Mutations in a minibinder against human Mucin-6

The surface of human Mucin-6 (MUC6) covered by the binder consisted mostly of loops, with some strand and helix residues, and mixed nonpolar, polar and charged side chains. The binder was a helical protein of 89 residues.

Target sequence: GHCSLEGGSFVTTFDARPYRFHGTCTYILLQSPQLPEDGALMAVYDKSGVSHSETSLVAVVYLSRQDKIVISQDEVVTNNGEAKWLPYKTRNITVFRQTSTHLQMATSFGLELVVQLRPIFQAYVTVGPQFRGQTRGLCGNFNGDTTDDFTTSMGIAEGTASLFVDSWRAGNCPAALERETDPCS

Starting binder sequence: DTLREEAERLFNEARKLMEEAERAFEAGNFEEAFRLAKEAGRLIEEAIREAYEALKEGDDDAKTYLLLRYAEFLADIVEEFIERVEEEL

Co-folded model of the target and the binder:
């Protein structure tokens, strides 16, 4: 299953349903019982002067009981707030530079994340077949049916992307412009 | 103990009760499955309230939001399970 986060806040779900939204928050891309330690993949969006979009992806976060791995548009990778040299390994996760413009997070539990750093910060999520029908979040439910991919955190299928996306908010929205090292300067 | 930690304990207890309820259902013990699922639902509602209180008191950690979203997920599972059990009673 493939889910993509592309410029202008465009998302394509595991069931190939495309949508766009305008938001400046942290959102849950993927939660699943297949992820160990109550893990989830999250995406951070903020306002940007890049492209025609009002909002764009600024970071991808993998959060579990043990790890908080952040891959941000400033090309810094952290775990639990500490900057890490690549390649970076935990028991189940390896983060490495795939190419000069791409980072990859590979896992032993069937989740793979590829982050394009340049020219536009984008992300590509791949999950193994064990995730089929077992996902929730912005990447949809992976059940082969696009009509219910906009299922909210309360289990309600919506007809509009905005209500669906708003239901998956997870925390405060860091403003990229408030970061002293943010490339918006 | 923080409010988030209290919510987490309640959520984990509810998860265990649902495992027991599912085993009871598979064994044909539908009255027991129903009681266990109803208790799990009560604990989940309390866990959700405690997680919201943690957010209200300034605990805006992503872990608290994630716990809330997993509790909502379990609540949906419990509601569907109760409906299935009621069909057998």
């Amino acid at each position: 299953g493939h889910c993509s986060l592309e410029g202008g806040s465009f998302v394509t779900t595991f069931d190939a349903r495309p949508y766009r939204f305008h938001g400046t928050c942290t959102y849950i891309l993927l939660q699943s019982p297949q992820l160990p330690e109550d893990g989830a993949l999250m995406a951070v969006y903020d306002k940007s002067g890049v492209s025609h979009s009002e909002t764009s992806l600024v970071a991808v976060v993998y959060l579990s009981r043990q790890d908080k791995i952040v891959i941000s548009q400033d090309e810094v990778v952290t775990n639990n707030g500490e900057a890490k040299w690549l390649p970076y390994k935990t028991r189940n996760i390896t983060v490495f530079r795939q190419t000069s413009t791409h980072l990859q997070m590979a896992t032993s539990f069937g989740l793979e994340l590829v982050v394009q750093l340049r020219p536009i910060f984008q992300a590509y999520v791949t999950v193994g077949p064990q995730f089929r029908g077992q996902t929730r979040g912005l990447c949809g439910n992976f059940n082969g049916d696009t009509t219910d991919d906009f299922t909210t955190s309360m289990g309600i299928a919506e007809g509009t992307a905005s209500l669906f996306v708003d239901s998956w908010r997870a925390g405060n929205c860091p403003a990229a412009l408030e970061r002293e090292t943010d490339p918006c300067s | 103990d923080t409010l988030r930690e209290e919510a987490e304990r309640l959520f984990n207890e509810a998860r265990k009760l649902m495992e027991e309820a599912e085993r009871a259902f598979e064994a044909g013990n539908f009255e027991e499955a129903f009681r266990l699922a109803k208790e799990a639902g009560r604990l989940i509602e309390e866990a959700i309230r405690e997680a919201y209180e943690a957010l209200k008191e300034g605990d805006d950690d992503a872990k608290t939001y994630l716990l809330l979203r997993y509790a909502e997920f379990l609540a949906d599972i419990v509601e569907e399970f109760i409906e299935r059990v009621e069909e057998e009673l």

All structures were modeled, and the binding effects estimated from them have not been tested in the laboratory. Each candidate was made from, and compared with, the best binder up to that point, called the working design. Mutations always refer to the binder.

The first candidate combined N12A in helix 1 with F73E in helix 3. The starting design had no reliable placement on the target, so neither original residue had assignable contacts. The predicted effect on binding was neutral. The candidate could not be placed either, which left the role of both positions open, and it was set aside.

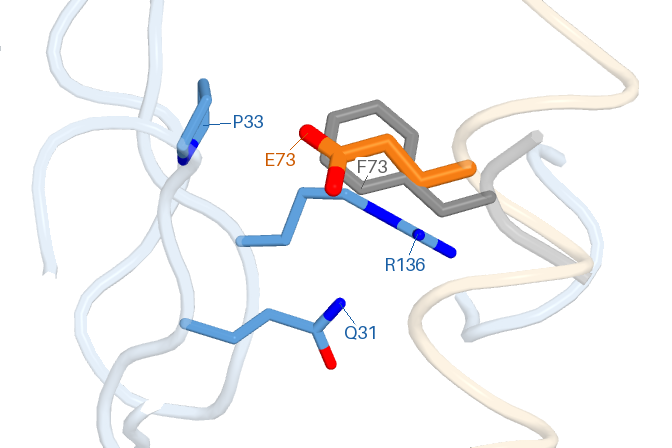
The F73E site, with the old side chain in gray, the new one in orange, and target Q31, P33 and R136 in blue. Dashes in these pictures mark polar contacts in a single prediction; the description keeps to bonds found in a majority of the models.

E8W and N12R replaced two helix 1 residues whose partners were likewise undefined. Relative to the starting design, the computed outcome was a wash. The larger side chains produced no settled binding mode and were not kept.

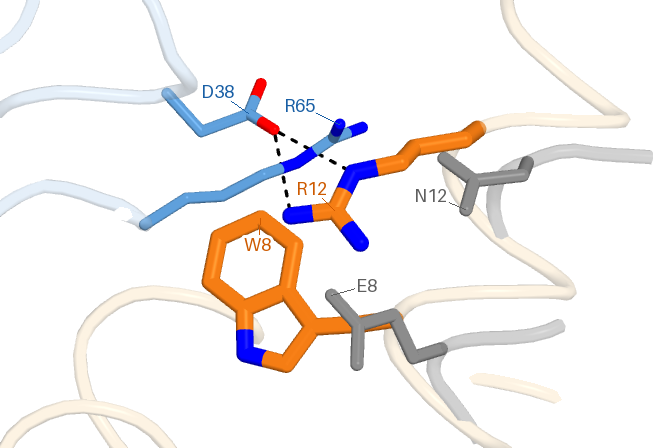
E8W and N12R beside target D38 and R65.

Y65S and D76W altered helix 3, again with no prior contacts to go on. Following these mutations, the binder was predicted to bind less tightly. Its position remained uncertain, so contacts could not explain the decline, and the starting design stayed in place.

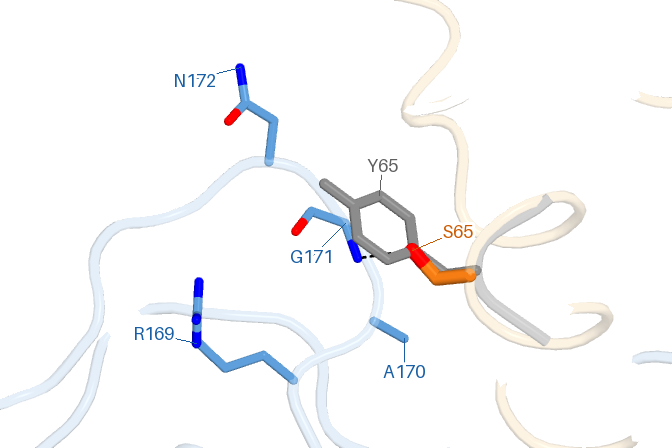
Y65S near target R169, A170, G171 and N172.

N12D in helix 1 was paired with L55I in helix 2, both at residues without established partners. This candidate was expected to surpass the starting design and became the working design. It adopted a defined pose in which D12 formed a salt bridge with target R65, although it also lay near the like charge of target D38. I55 made no consistent contact. The salt bridge may have helped orient the binder, but an indirect contribution from I55 could not be excluded.

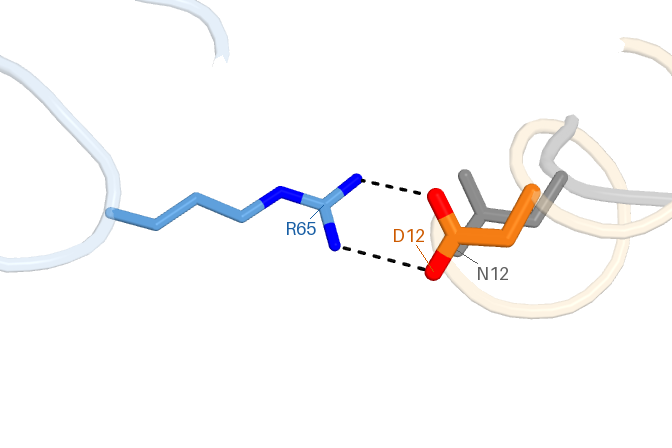
N12D next to target R65.

The next candidate combined the reversion I55L with R69E in helix 3. Whereas I55 had no steady partner, R69 lay against target I28, S153 and W168 and hydrogen-bonded to the backbone of target S167 and R169. The modeled effect was strongly unfavorable, and the pair was rejected. The defined pose disappeared. Glutamate cannot donate hydrogen bonds as arginine does, which offered a plausible cause, though the reversion may have shared the responsibility.

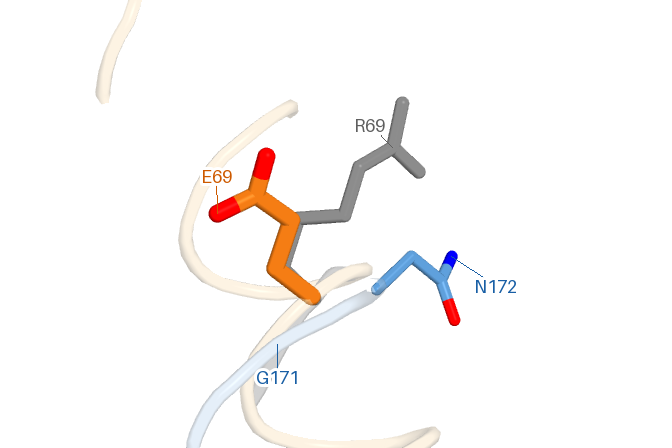
R69E with target G171 and N172, shown with the earlier binder superimposed on the candidate.

D76S removed a helix 3 carboxylate that formed a salt bridge with target R136. Against the working design, the predicted outcome was about even, and D76 was retained. Serine only grazed target R136, and binder R69 no longer rested on target S153. The salt bridge apparently added little, as is common for ion pairs that compete with water.

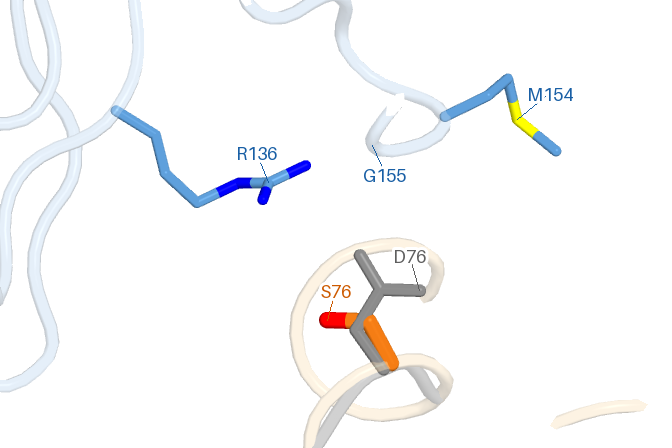
D76S alongside target R136, M154 and G155.

F73W enlarged a helix 3 aromatic residue that touched target Q31, P33 and R136. With this mutation, the binder was predicted to bind much more tightly, and W73 was carried forward. Tryptophan kept those partners and also reached target S32, Q134 and T135. Elsewhere, binder L66 gained target M42, while binder R69 lost its hydrogen bond to target S167, and binder Y70 and E72 lost packing against target G39 and M154, respectively. The broader ring probably spanned the two target loops more fully, outweighing those losses.

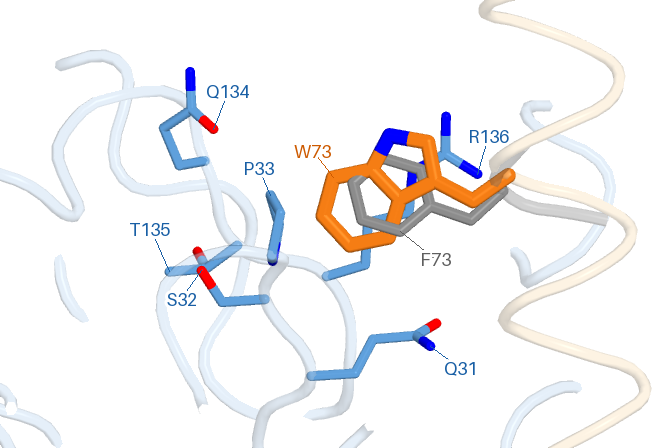
F73W among target Q31, S32, P33, Q134, T135 and R136.

L66S and Y70T shortened two helix 3 side chains. L66 had contacted target A40, M42 and L63, while Y70 had lain against target Q31, S32 and D38 and hydrogen-bonded to the backbone of target S32 and G39. The candidate was expected to fall far short of the working design and was dropped. No dependable pose remained. Small polar residues presumably could not cover the nonpolar strand patch or reach the loop backbone, but the two effects were not separated.

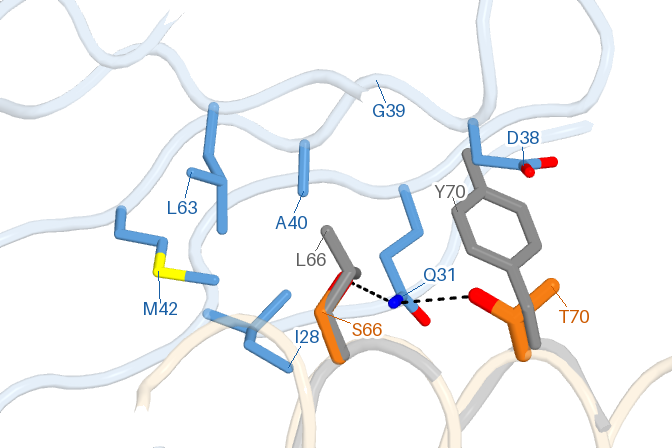
L66S and Y70T facing target I28, Q31, D38, G39, A40, M42 and L63.

R69H replaced the arginine that now packed against target I28, S153 and W168 and hydrogen-bonded to S153. Its computed effect was unfavorable, so arginine stayed. Histidine still touched target S153 and W168 and bonded to the backbone of target R169, but it lost I28 and the S153 hydrogen bond. Binder E72 picked up target S153 and M154, while binder L66 lost target M42. The shorter ring seemed unable to match the reach of arginine.

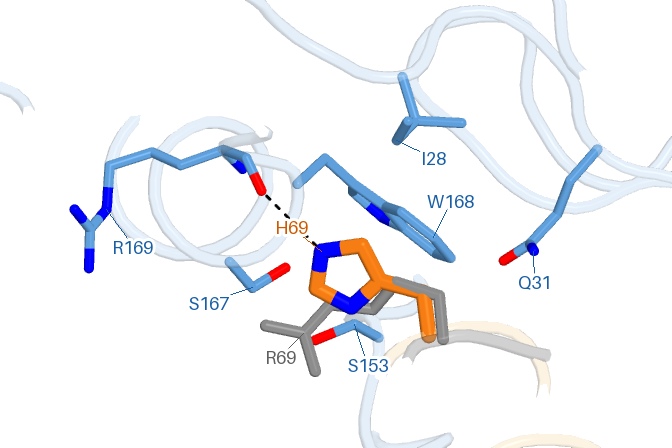
R69H surrounded by target I28, Q31, S153, S167, W168 and R169.

R15P in helix 1 was combined with A62D in helix 3. R15 had formed a salt bridge with target D38, close to the like charge of target R65, and A62 had touched target M42. The predicted outcome was a large loss, and neither mutation was kept. The binder could no longer be placed with confidence. Proline may have distorted helix 1 while removing the salt bridge, and aspartate may have suited the nonpolar methionine poorly. Either could account for the result.

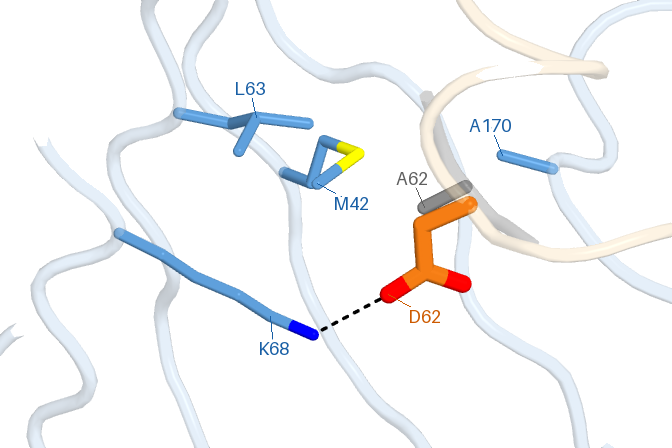
A62D near target M42, L63, K68 and A170.

A62P and K63W changed adjacent helix 3 residues that touched target M42 and L63, respectively. After these mutations, the binder was modeled as binding more tightly, and both entered the working design. P62 stayed on target M42, W63 contacted target D38, L63 and R65, and binder E8 gained a salt bridge with target R65. The wider tryptophan surface likely helped, and proline is often tolerated near the start of a helix, but neither was tested alone.

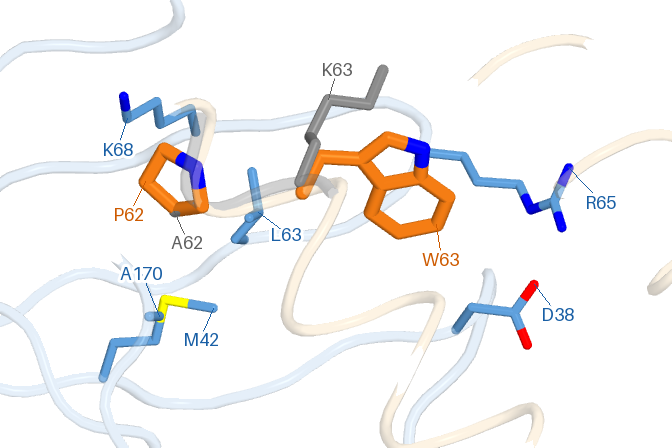
A62P and K63W with target D38, M42, L63, R65, K68 and A170.

P62M and Y70N replaced the proline on target M42 and the tyrosine that engaged target Q31, S32, D38 and G39. This candidate was expected to trail the working design and was not adopted. M62 touched target T26, M42, V61, L63 and K68, whereas N70 made only a hydrogen bond to target Q31. Among other shifts, the binder lost its E8 salt bridge and its L66 contact with target M42. Losing the tyrosine ring and its backbone bonds probably cost more than methionine could return.

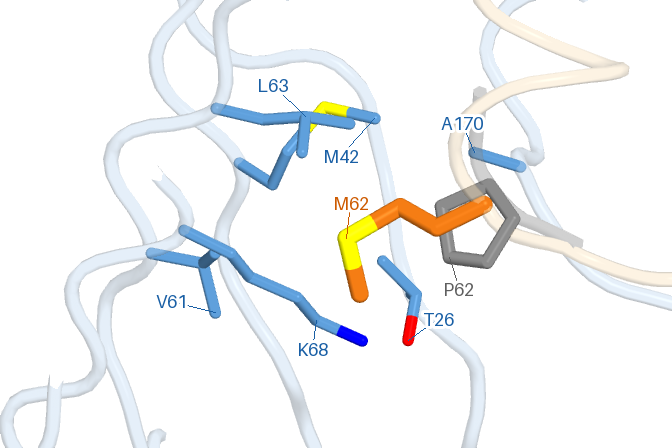
P62M beside target T26, M42, V61, L63, K68 and A170.

Y65Q exchanged a helix 3 tyrosine that rested on target A170 and G171 and hydrogen-bonded to the G171 backbone. The predicted effect was strongly unfavorable, and tyrosine was retained. This single change left no reliable pose, suggesting that a flexible amide could not replace a flat ring against this loop. The earlier decline with Y65S and D76W was consistent with that reading.

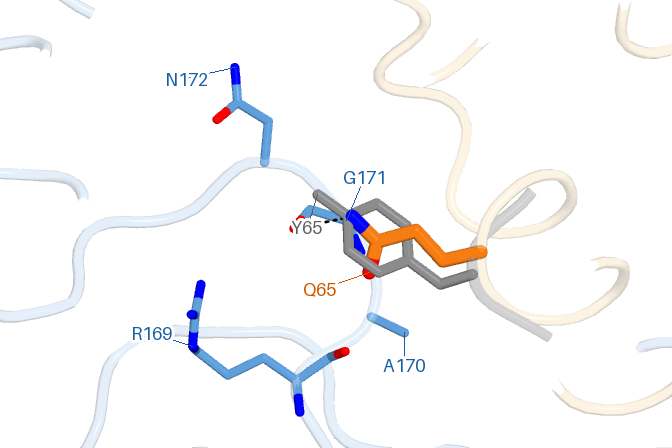
Y65Q next to target R169, A170, G171 and N172.

R69N shortened the arginine lying against target I28, S153 and W168. The computed outcome was a slight loss, leaving the working design unchanged. Asparagine kept target I28 and W168 but not S153. Binder L66 traded target L63 for Q31, and binder E72 gained target M154. Keeping I28 may explain why asparagine cost less than histidine.

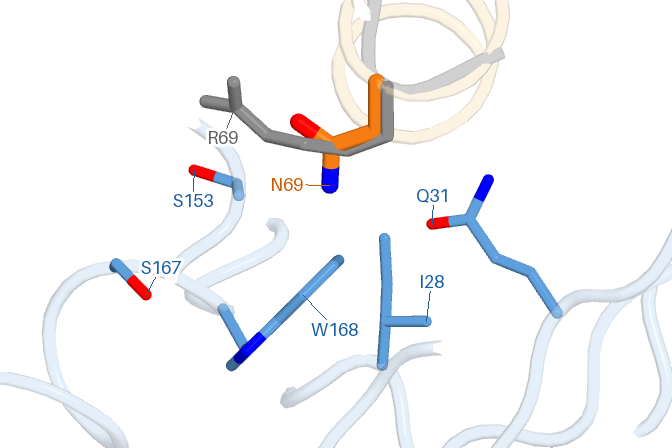
R69N among target I28, Q31, S153, S167 and W168.

The best design overall carried N12D, L55I, A62P, K63W and F73W. It had a confidently modeled interface and was predicted to bind far better than the start.

Final binder sequence: DTLREEAERLFDEARKLMEEAERAFEAGNFEEAFRLAKEAGRLIEEAIREAYEAIKEGDDDPWTYLLLRYAEWLADIVEEFIERVEEEL

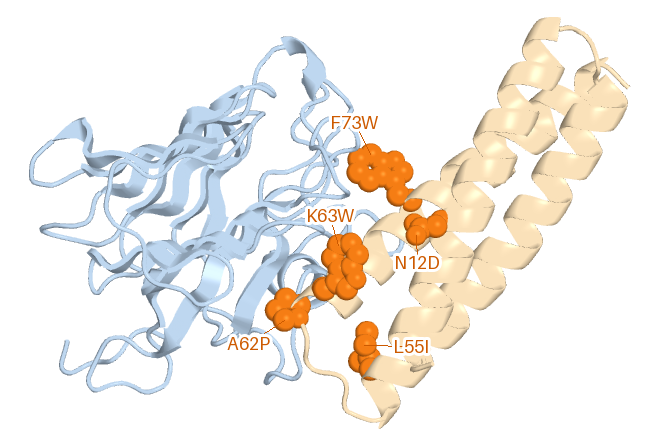
The final complex, with the target in pale blue, the binder in pale orange and side chains that differ from the start as orange spheres.

The predictions favored an interface carried by binder helix 3, with tryptophan at 73 between the target loops bearing P33 and R136, tyrosine at 65 against target A170 and G171, and arginine at 69 across target I28, S153 and W168. Paired mutations lent less direct support to leucine at 66 on the nonpolar strand patch, tyrosine at 70, and proline and tryptophan at 62 and 63. Helix 1 supplied complementary charges, with acids at 8 and 12 facing target R65 and arginine at 15 facing target D38, whereas the charge at binder position 76 appeared dispensable. The models disfavored exchanging the interface tyrosines or L66 for smaller polar residues, as well as combinations that placed an acid at 62 or 69 or a proline within helix 1.